Q: The target is L-rhamnose mutarotase from Bacteroidota, possibly just one domain of it: MKRILQFTIICLTAVISNACQRETVQFDEYVFAIQLVNDPIKIQEYIAHHKTVWPEVEAGFRKAGYTSIRLYRFENYVTMVIKVPRGTDIRKIATNEALNTEKIKAWNKLMATYQQGLPGAGTWVAMDKLYEFQNPK

The starting minibinder is: DEELIERLEKLVKQDKPDYEEMYQVFQRLVKKLGGGGLSPEDQQFLGQVAMALYFGAKADGDDDDEEFNKEARRLLRRAIAILRAAARRRRQQ

Backbone model:
């Protein structure tokens, strides 16, 4: 009886340890902000371009290893939220040649015609995390 | 402008990149020069460089990534040329 009970406890501990290893924080997150040129017509064109992003651009995002890219807008302000798999070396994504194709260059050139920097910045500005509440579940 | 550009040129030559300082100096330059004279293409490219420097600073600094460092230097050298040209144009105004 004692030997069987001790063996059972050891096996249960191993199972619990495996279950704990399945607990996941699945993504690293990066956030950027920019302004659009404050022209209602250009803002509507910008929105329209994002209803159907060029397939070659999205293919570049997938090959580079982005899990998701989301844009949020308020008036002429835009926030970009990038998610990558947790533990990704973001340097490998940032320099990935899949993001340096002629089609992606053309997309970026087109987007640049709608964008201006935040006051005092000429381009996208990284946003630092100010706060996070995380439910461990 | 010229002091910041020279500082950035010095930083790009260091054997071990200081991405945090590169990023801070780079953003100060873009802030000073971005108010006029940058084409949409240059603004787009400077954004790519800013992302590379920011991600270099956010990555584990103990890991040496020679391929990333080489590419980041290449991008930054081209960005310096763009920023220097913009500084010359602004001074002529």

All structures and changes in binding here are predictions, not measurements. What does Q44R+F55H do to the binder?

A: Computed binding goes down sharply, and no reliable complex emerges. In binder helix 3, Q44 lies against target A112, while F55 sits among target Y30, F32, I90 and A94. Polar histidine may suit that greasy patch poorly, but the added arginine could also be responsible.

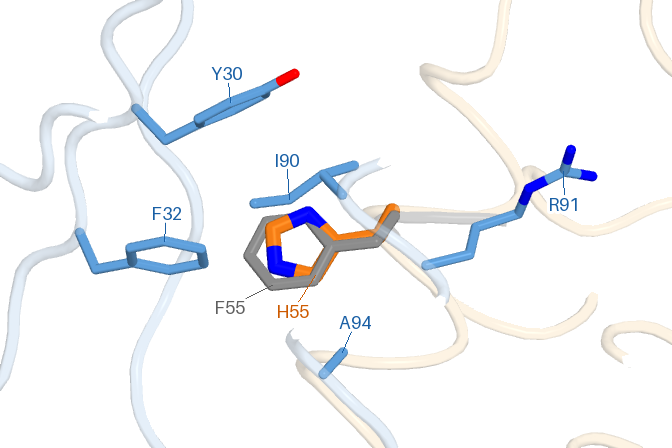
F55H beside target Y30, F32, I90, R91 and A94, with the old side chain gray, the new one orange and target residues blue. Dashes in these pictures mark polar contacts in a single prediction; the text goes by what most predictions agree on, which may be fewer bonds.

Q: What about A52I+F68Q?

A: The modelled interaction gets much weaker, with no trustworthy placement. Binder A52 has no steady target contact, but F68, in helix 4, rests against target R91 and T95. Glutamine gives up that broad nonpolar face, and isoleucine might crowd the binder itself.

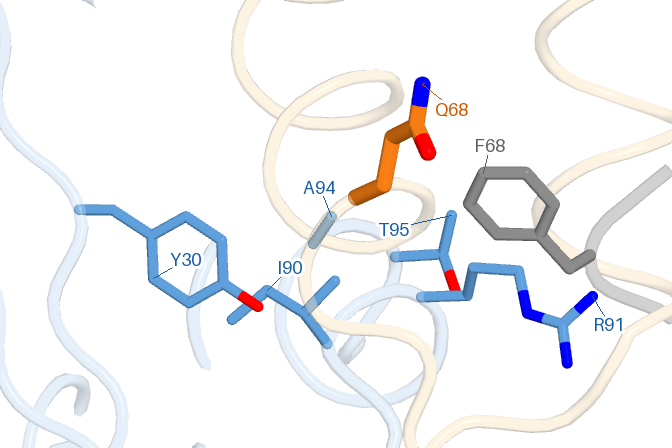
F68Q laid onto the earlier pose, near target Y30, I90, R91, A94 and T95.

Q: And Q43L+F55M?

A: This pair is computed to be strongly unfavorable, leaving the docking uncertain. Binder Q43 only grazes target G122 and T123. Methionine keeps position 55 hydrophobic, so greasiness there does not by itself secure this mutant's fit.

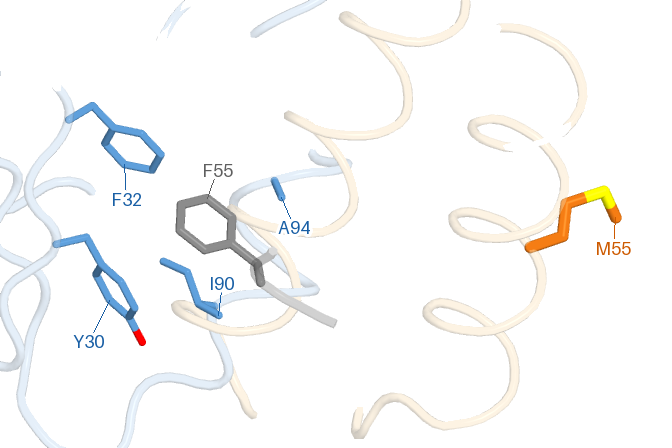
F55M laid onto the earlier pose, among target Y30, F32, I90 and A94.

Q: How does Y54M+D65M fare?

A: It is predicted to diminish binding greatly, and no convincing arrangement remains. The mutant loses both the helix 3 ring lying against target F32 and A126 and a loop aspartate that forms salt bridges with target R91 and K92. Either loss could matter.

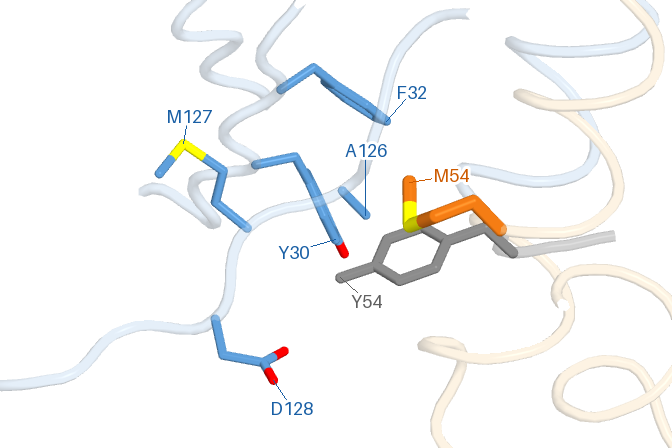
Y54M near target Y30, F32, A126, M127 and D128.

Q: What happens with K31S+D65Q?

A: Computed binding holds about level. In binder helix 2, serine keeps lysine's contact with target G120 and adds a hydrogen bond to its backbone. Q65 trades the salt bridges for a hydrogen bond to target R91 and removes a like charge near target D89. Binder Y23 also bonds to the backbone of target A126. Gains and losses may cancel, and the starting design remains the incumbent.

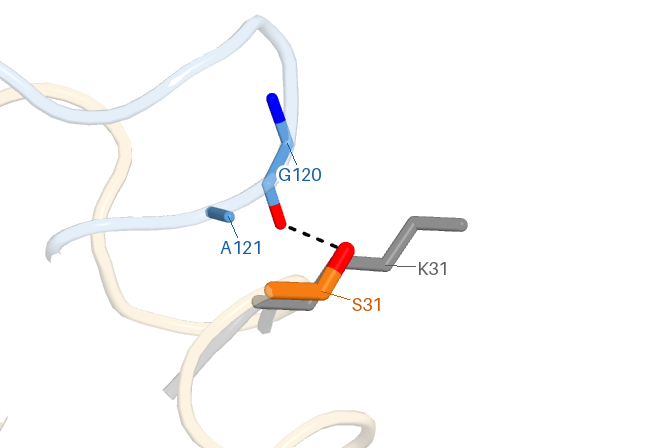
K31S beside target G120 and A121.

Q: What does G34S+P40F do?

A: The modelled interaction gets far weaker, and the binder finds no dependable position. Neither original residue touches the target steadily, so contacts offer no explanation. Changing a loop glycine and a helix 3 proline might disturb the binder's shape.

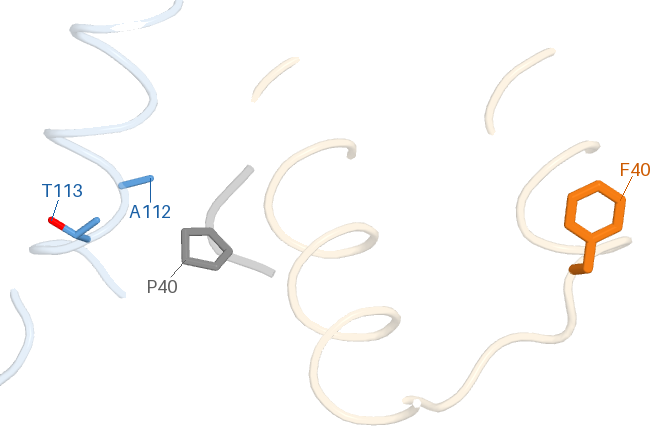
P40F laid onto the earlier pose, near target A112 and T113.

Q: And L46F+K58L?

A: Predicted binding hardly moves. In binder helix 3, F46 just reaches target T123, and L58 settles against target Y30, which lysine only brushed. Binder Y23 and Q27 gain hydrogen bonds to the backbone of target A126 and W124, yet the incumbent stays.

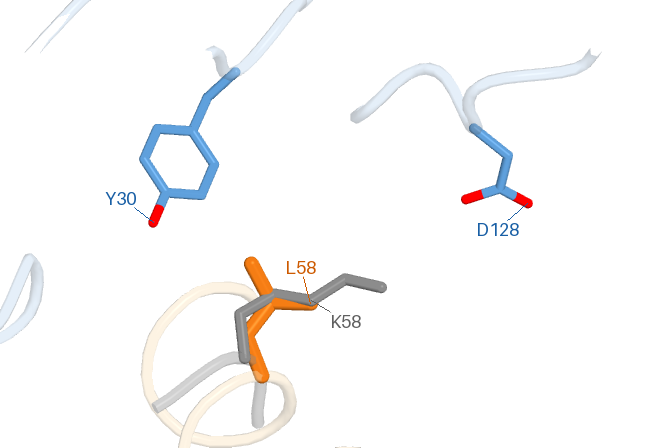
K58L near target Y30 and D128.

Q: How about Y54M+F68W?

A: This mutant is computed to be unfavorable. Binder M54 still meets target F32 and A126, W68 still meets target R91 and T95, and the Y23 and Q27 hydrogen bonds reappear. Contacts do not explain the decline, though both Y54M mutants falling short suggests that tyrosine's flat ring fits better.

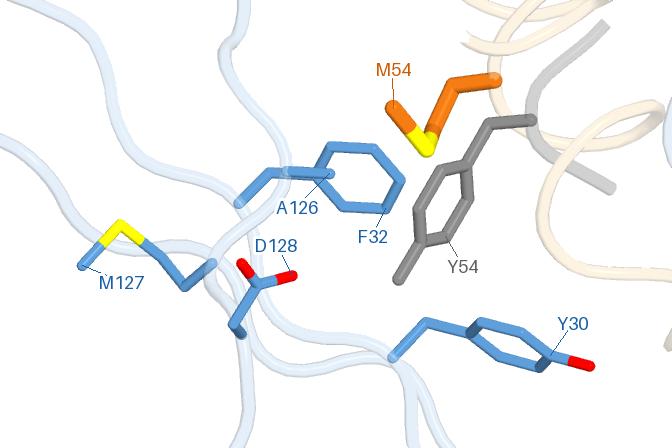
Y54M with target Y30, F32, A126, M127 and D128.

Q: What comes of Q27M+F55A?

A: Computed binding goes up, making this the incumbent. In binder helix 2, M27 skims target V125, as glutamine did. A55 leaves target Y30, F32 and A94, touching I90 and R91 as the binder shifts, and binder K58 now meets target I90. A small side chain may let helix 3 seat better, although neither substitution is tested alone.

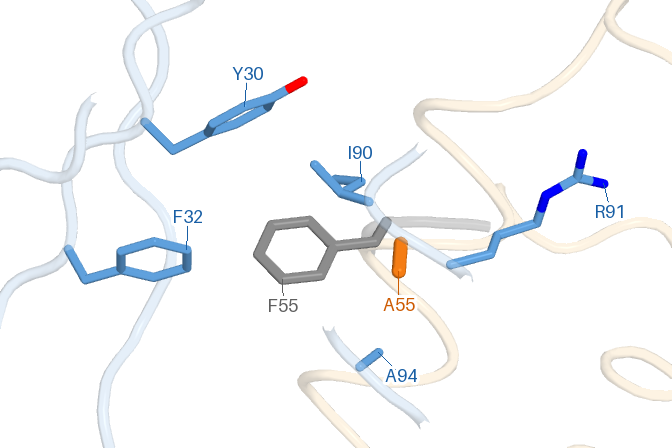
F55A near target Y30, F32, I90, R91 and A94.

Q: From there, what does V30M+E41D do?

A: The modelled interaction gets stronger, and both substitutions carry forward. In binder helix 2, the longer M30 keeps valine's contact with target A121 and also reaches T123. In helix 3, E41 has no steady partner in the shifted arrangement, whereas D41 forms a salt bridge with target K109. The shorter acid may position its charge better.

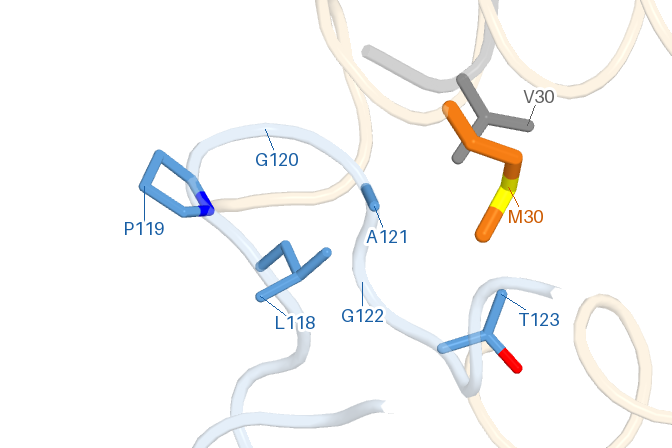
V30M beside the target loop from L118 to T123.

Q: And G47N+M51F?

A: The pair is predicted to boost binding and becomes the incumbent. Both lie in binder helix 3. Where glycine scarcely reached target T123, asparagine rests against it and hydrogen-bonds to the backbone of target W124. F51 extends methionine's contact with target F32 to I93 and A94, plausibly filling that hydrophobic patch better. Binder P40 and Q44 also gain contacts with target T113 and K109, respectively.

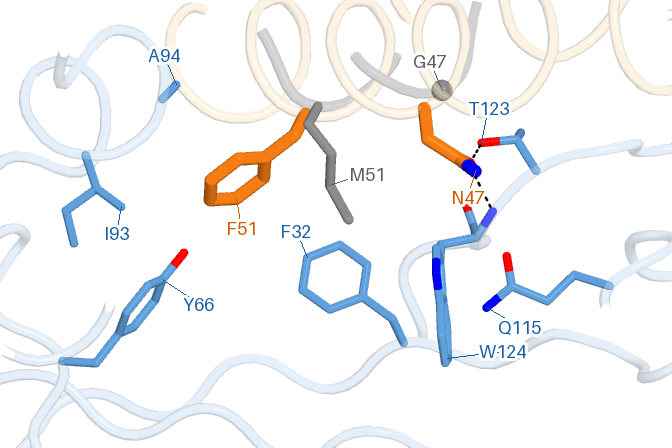
G47N+M51F with target F32, Y66, I93, A94, Q115, T123 and W124.

Q: What about G34R+G36K?

A: Computed binding is essentially unchanged, so the incumbent stands. In this binder loop, R34 grazes target G120 instead of A121 and G122, and position 36 still has no steady partner. Neither positive charge finds an acid to pair with.

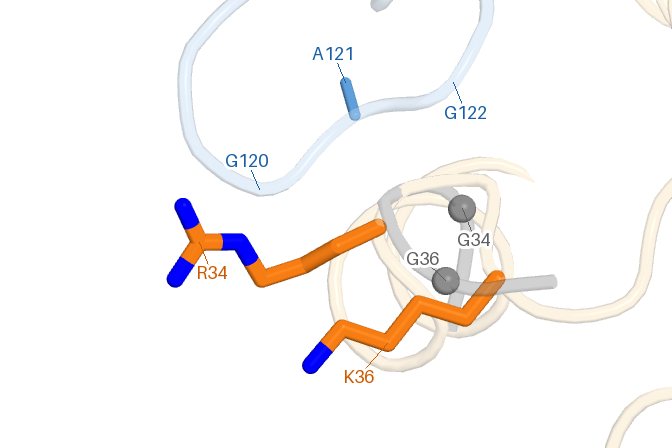
G34R+G36K near target G120, A121 and G122.

Q: How does K58D+A59P turn out?

A: The modelled interaction gets weaker. Binder D58 still touches target I90, but P59 loses alanine's contact with target R91. The binder's bonds to that arginine rearrange, and N47 loses its hydrogen bond to target W124. Proline may distort the end of helix 3, and aspartate could be repelled by target D89.

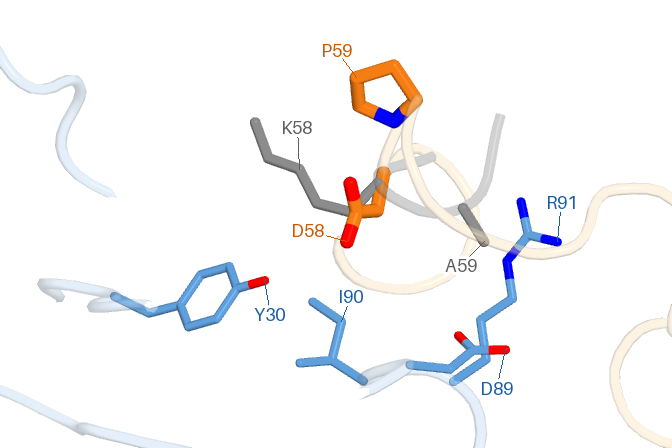
K58D+A59P near target Y30, D89, I90 and R91.

Q: And A55E+E71Q?

A: Computed binding goes down steeply, with no credible docking. Glutamate puts a larger, charged group where binder A55 nestles against target I90 and R91, plausibly a poor fit despite the arginine. Neutralizing E71, which touches target T95 from helix 4, may contribute too.

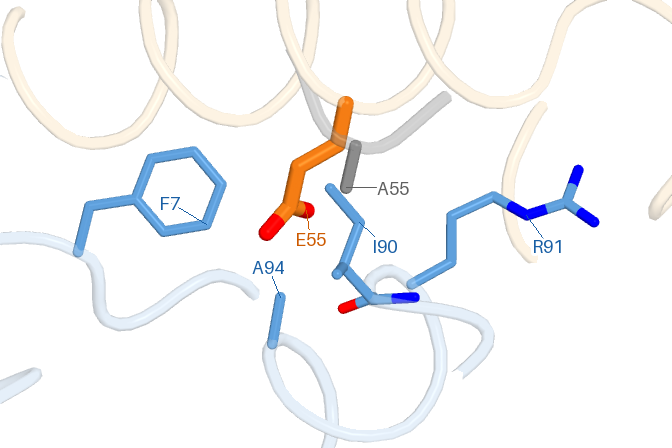
A55E near target F7, I90, R91 and A94.

Q: What does M30S+P40G do?

A: It is predicted to leave binding much the same, and the incumbent stays. Binder S30 swaps contact with target A121 for a hydrogen bond to T123. G40 largely gives up proline's contacts with target K109 and T113, while binder Q43 meets target A112. These exchanges may balance.

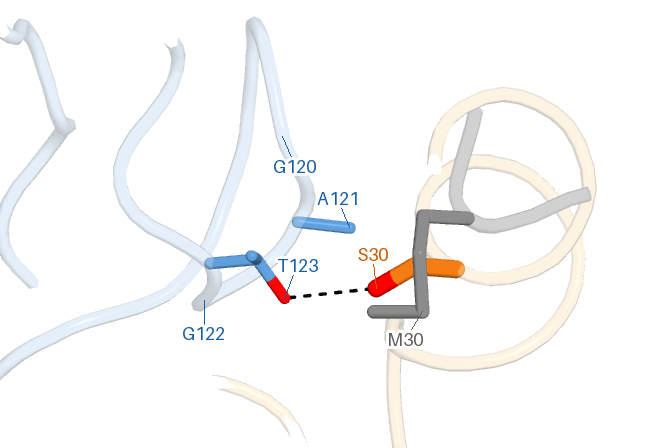
M30S beside target G120, A121, G122 and T123.

Q: And M30I+F51V?

A: The combination is computed to be highly unfavorable. Binder I30 keeps the contact with target A121, but V51 loses target F32 and I93 and only brushes A94. Leaving that hydrophobic patch unfilled is the likelier cause.

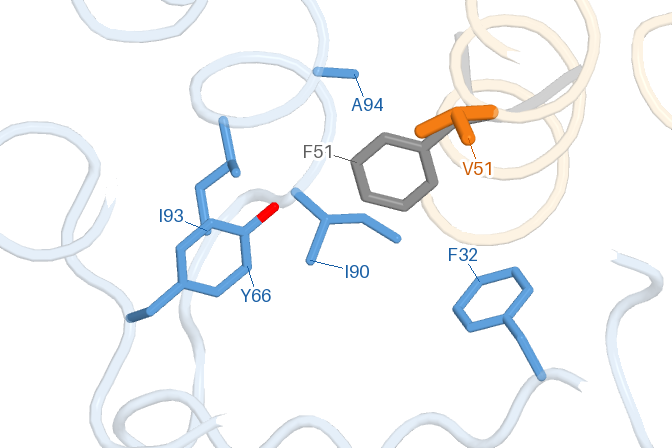
F51V with target F32, Y66, I90, I93 and A94.

Q: Which design comes out best?

A: The incumbent, Q27M+V30M+E41D+G47N+M51F+F55A, has a confidently modelled interface and far stronger predicted binding than the start. Its sequence is: DEELIERLEKLVKQDKPDYEEMYQVFMRLMKKLGGGGLSPDDQQFLNQVAFALYAGAKADGDDDDEEFNKEARRLLRRAIAILRAAARRRRQQ

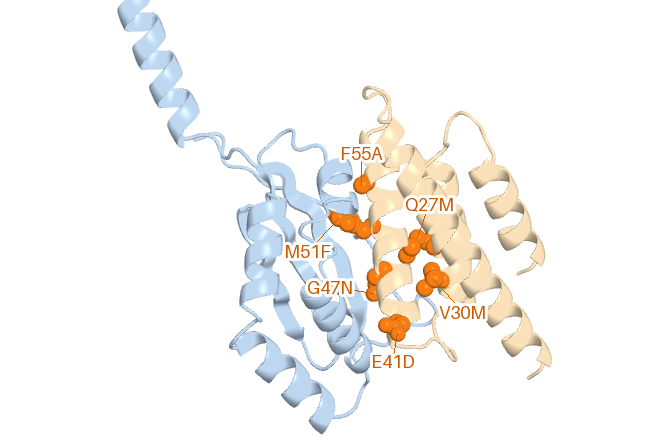
The final complex, with the target pale blue, the binder pale orange and side chains differing from the start as orange spheres.

Q: What does this target want from a binder?

A: The predictions favor a helix 3 with aromatic rings at 51 and 54, covering target Y30, F32, I90, I93, A94 and A126, and small alanines at 55 and 59 beside target R91. Around that core they favor asparagine at 47 for the backbone of target W124, an acid at 41 for target K109, and phenylalanine at 68 against target R91 and T95. Binder M27 and M30 cover the target loop from A121 to V125, though position 30 seems tolerant.

Since the substitutions come in pairs, these preferences are inferences. With that caution, the predictions argue against shrinking 51, removing the ring at 54, placing a charge at 55 or putting proline at 59.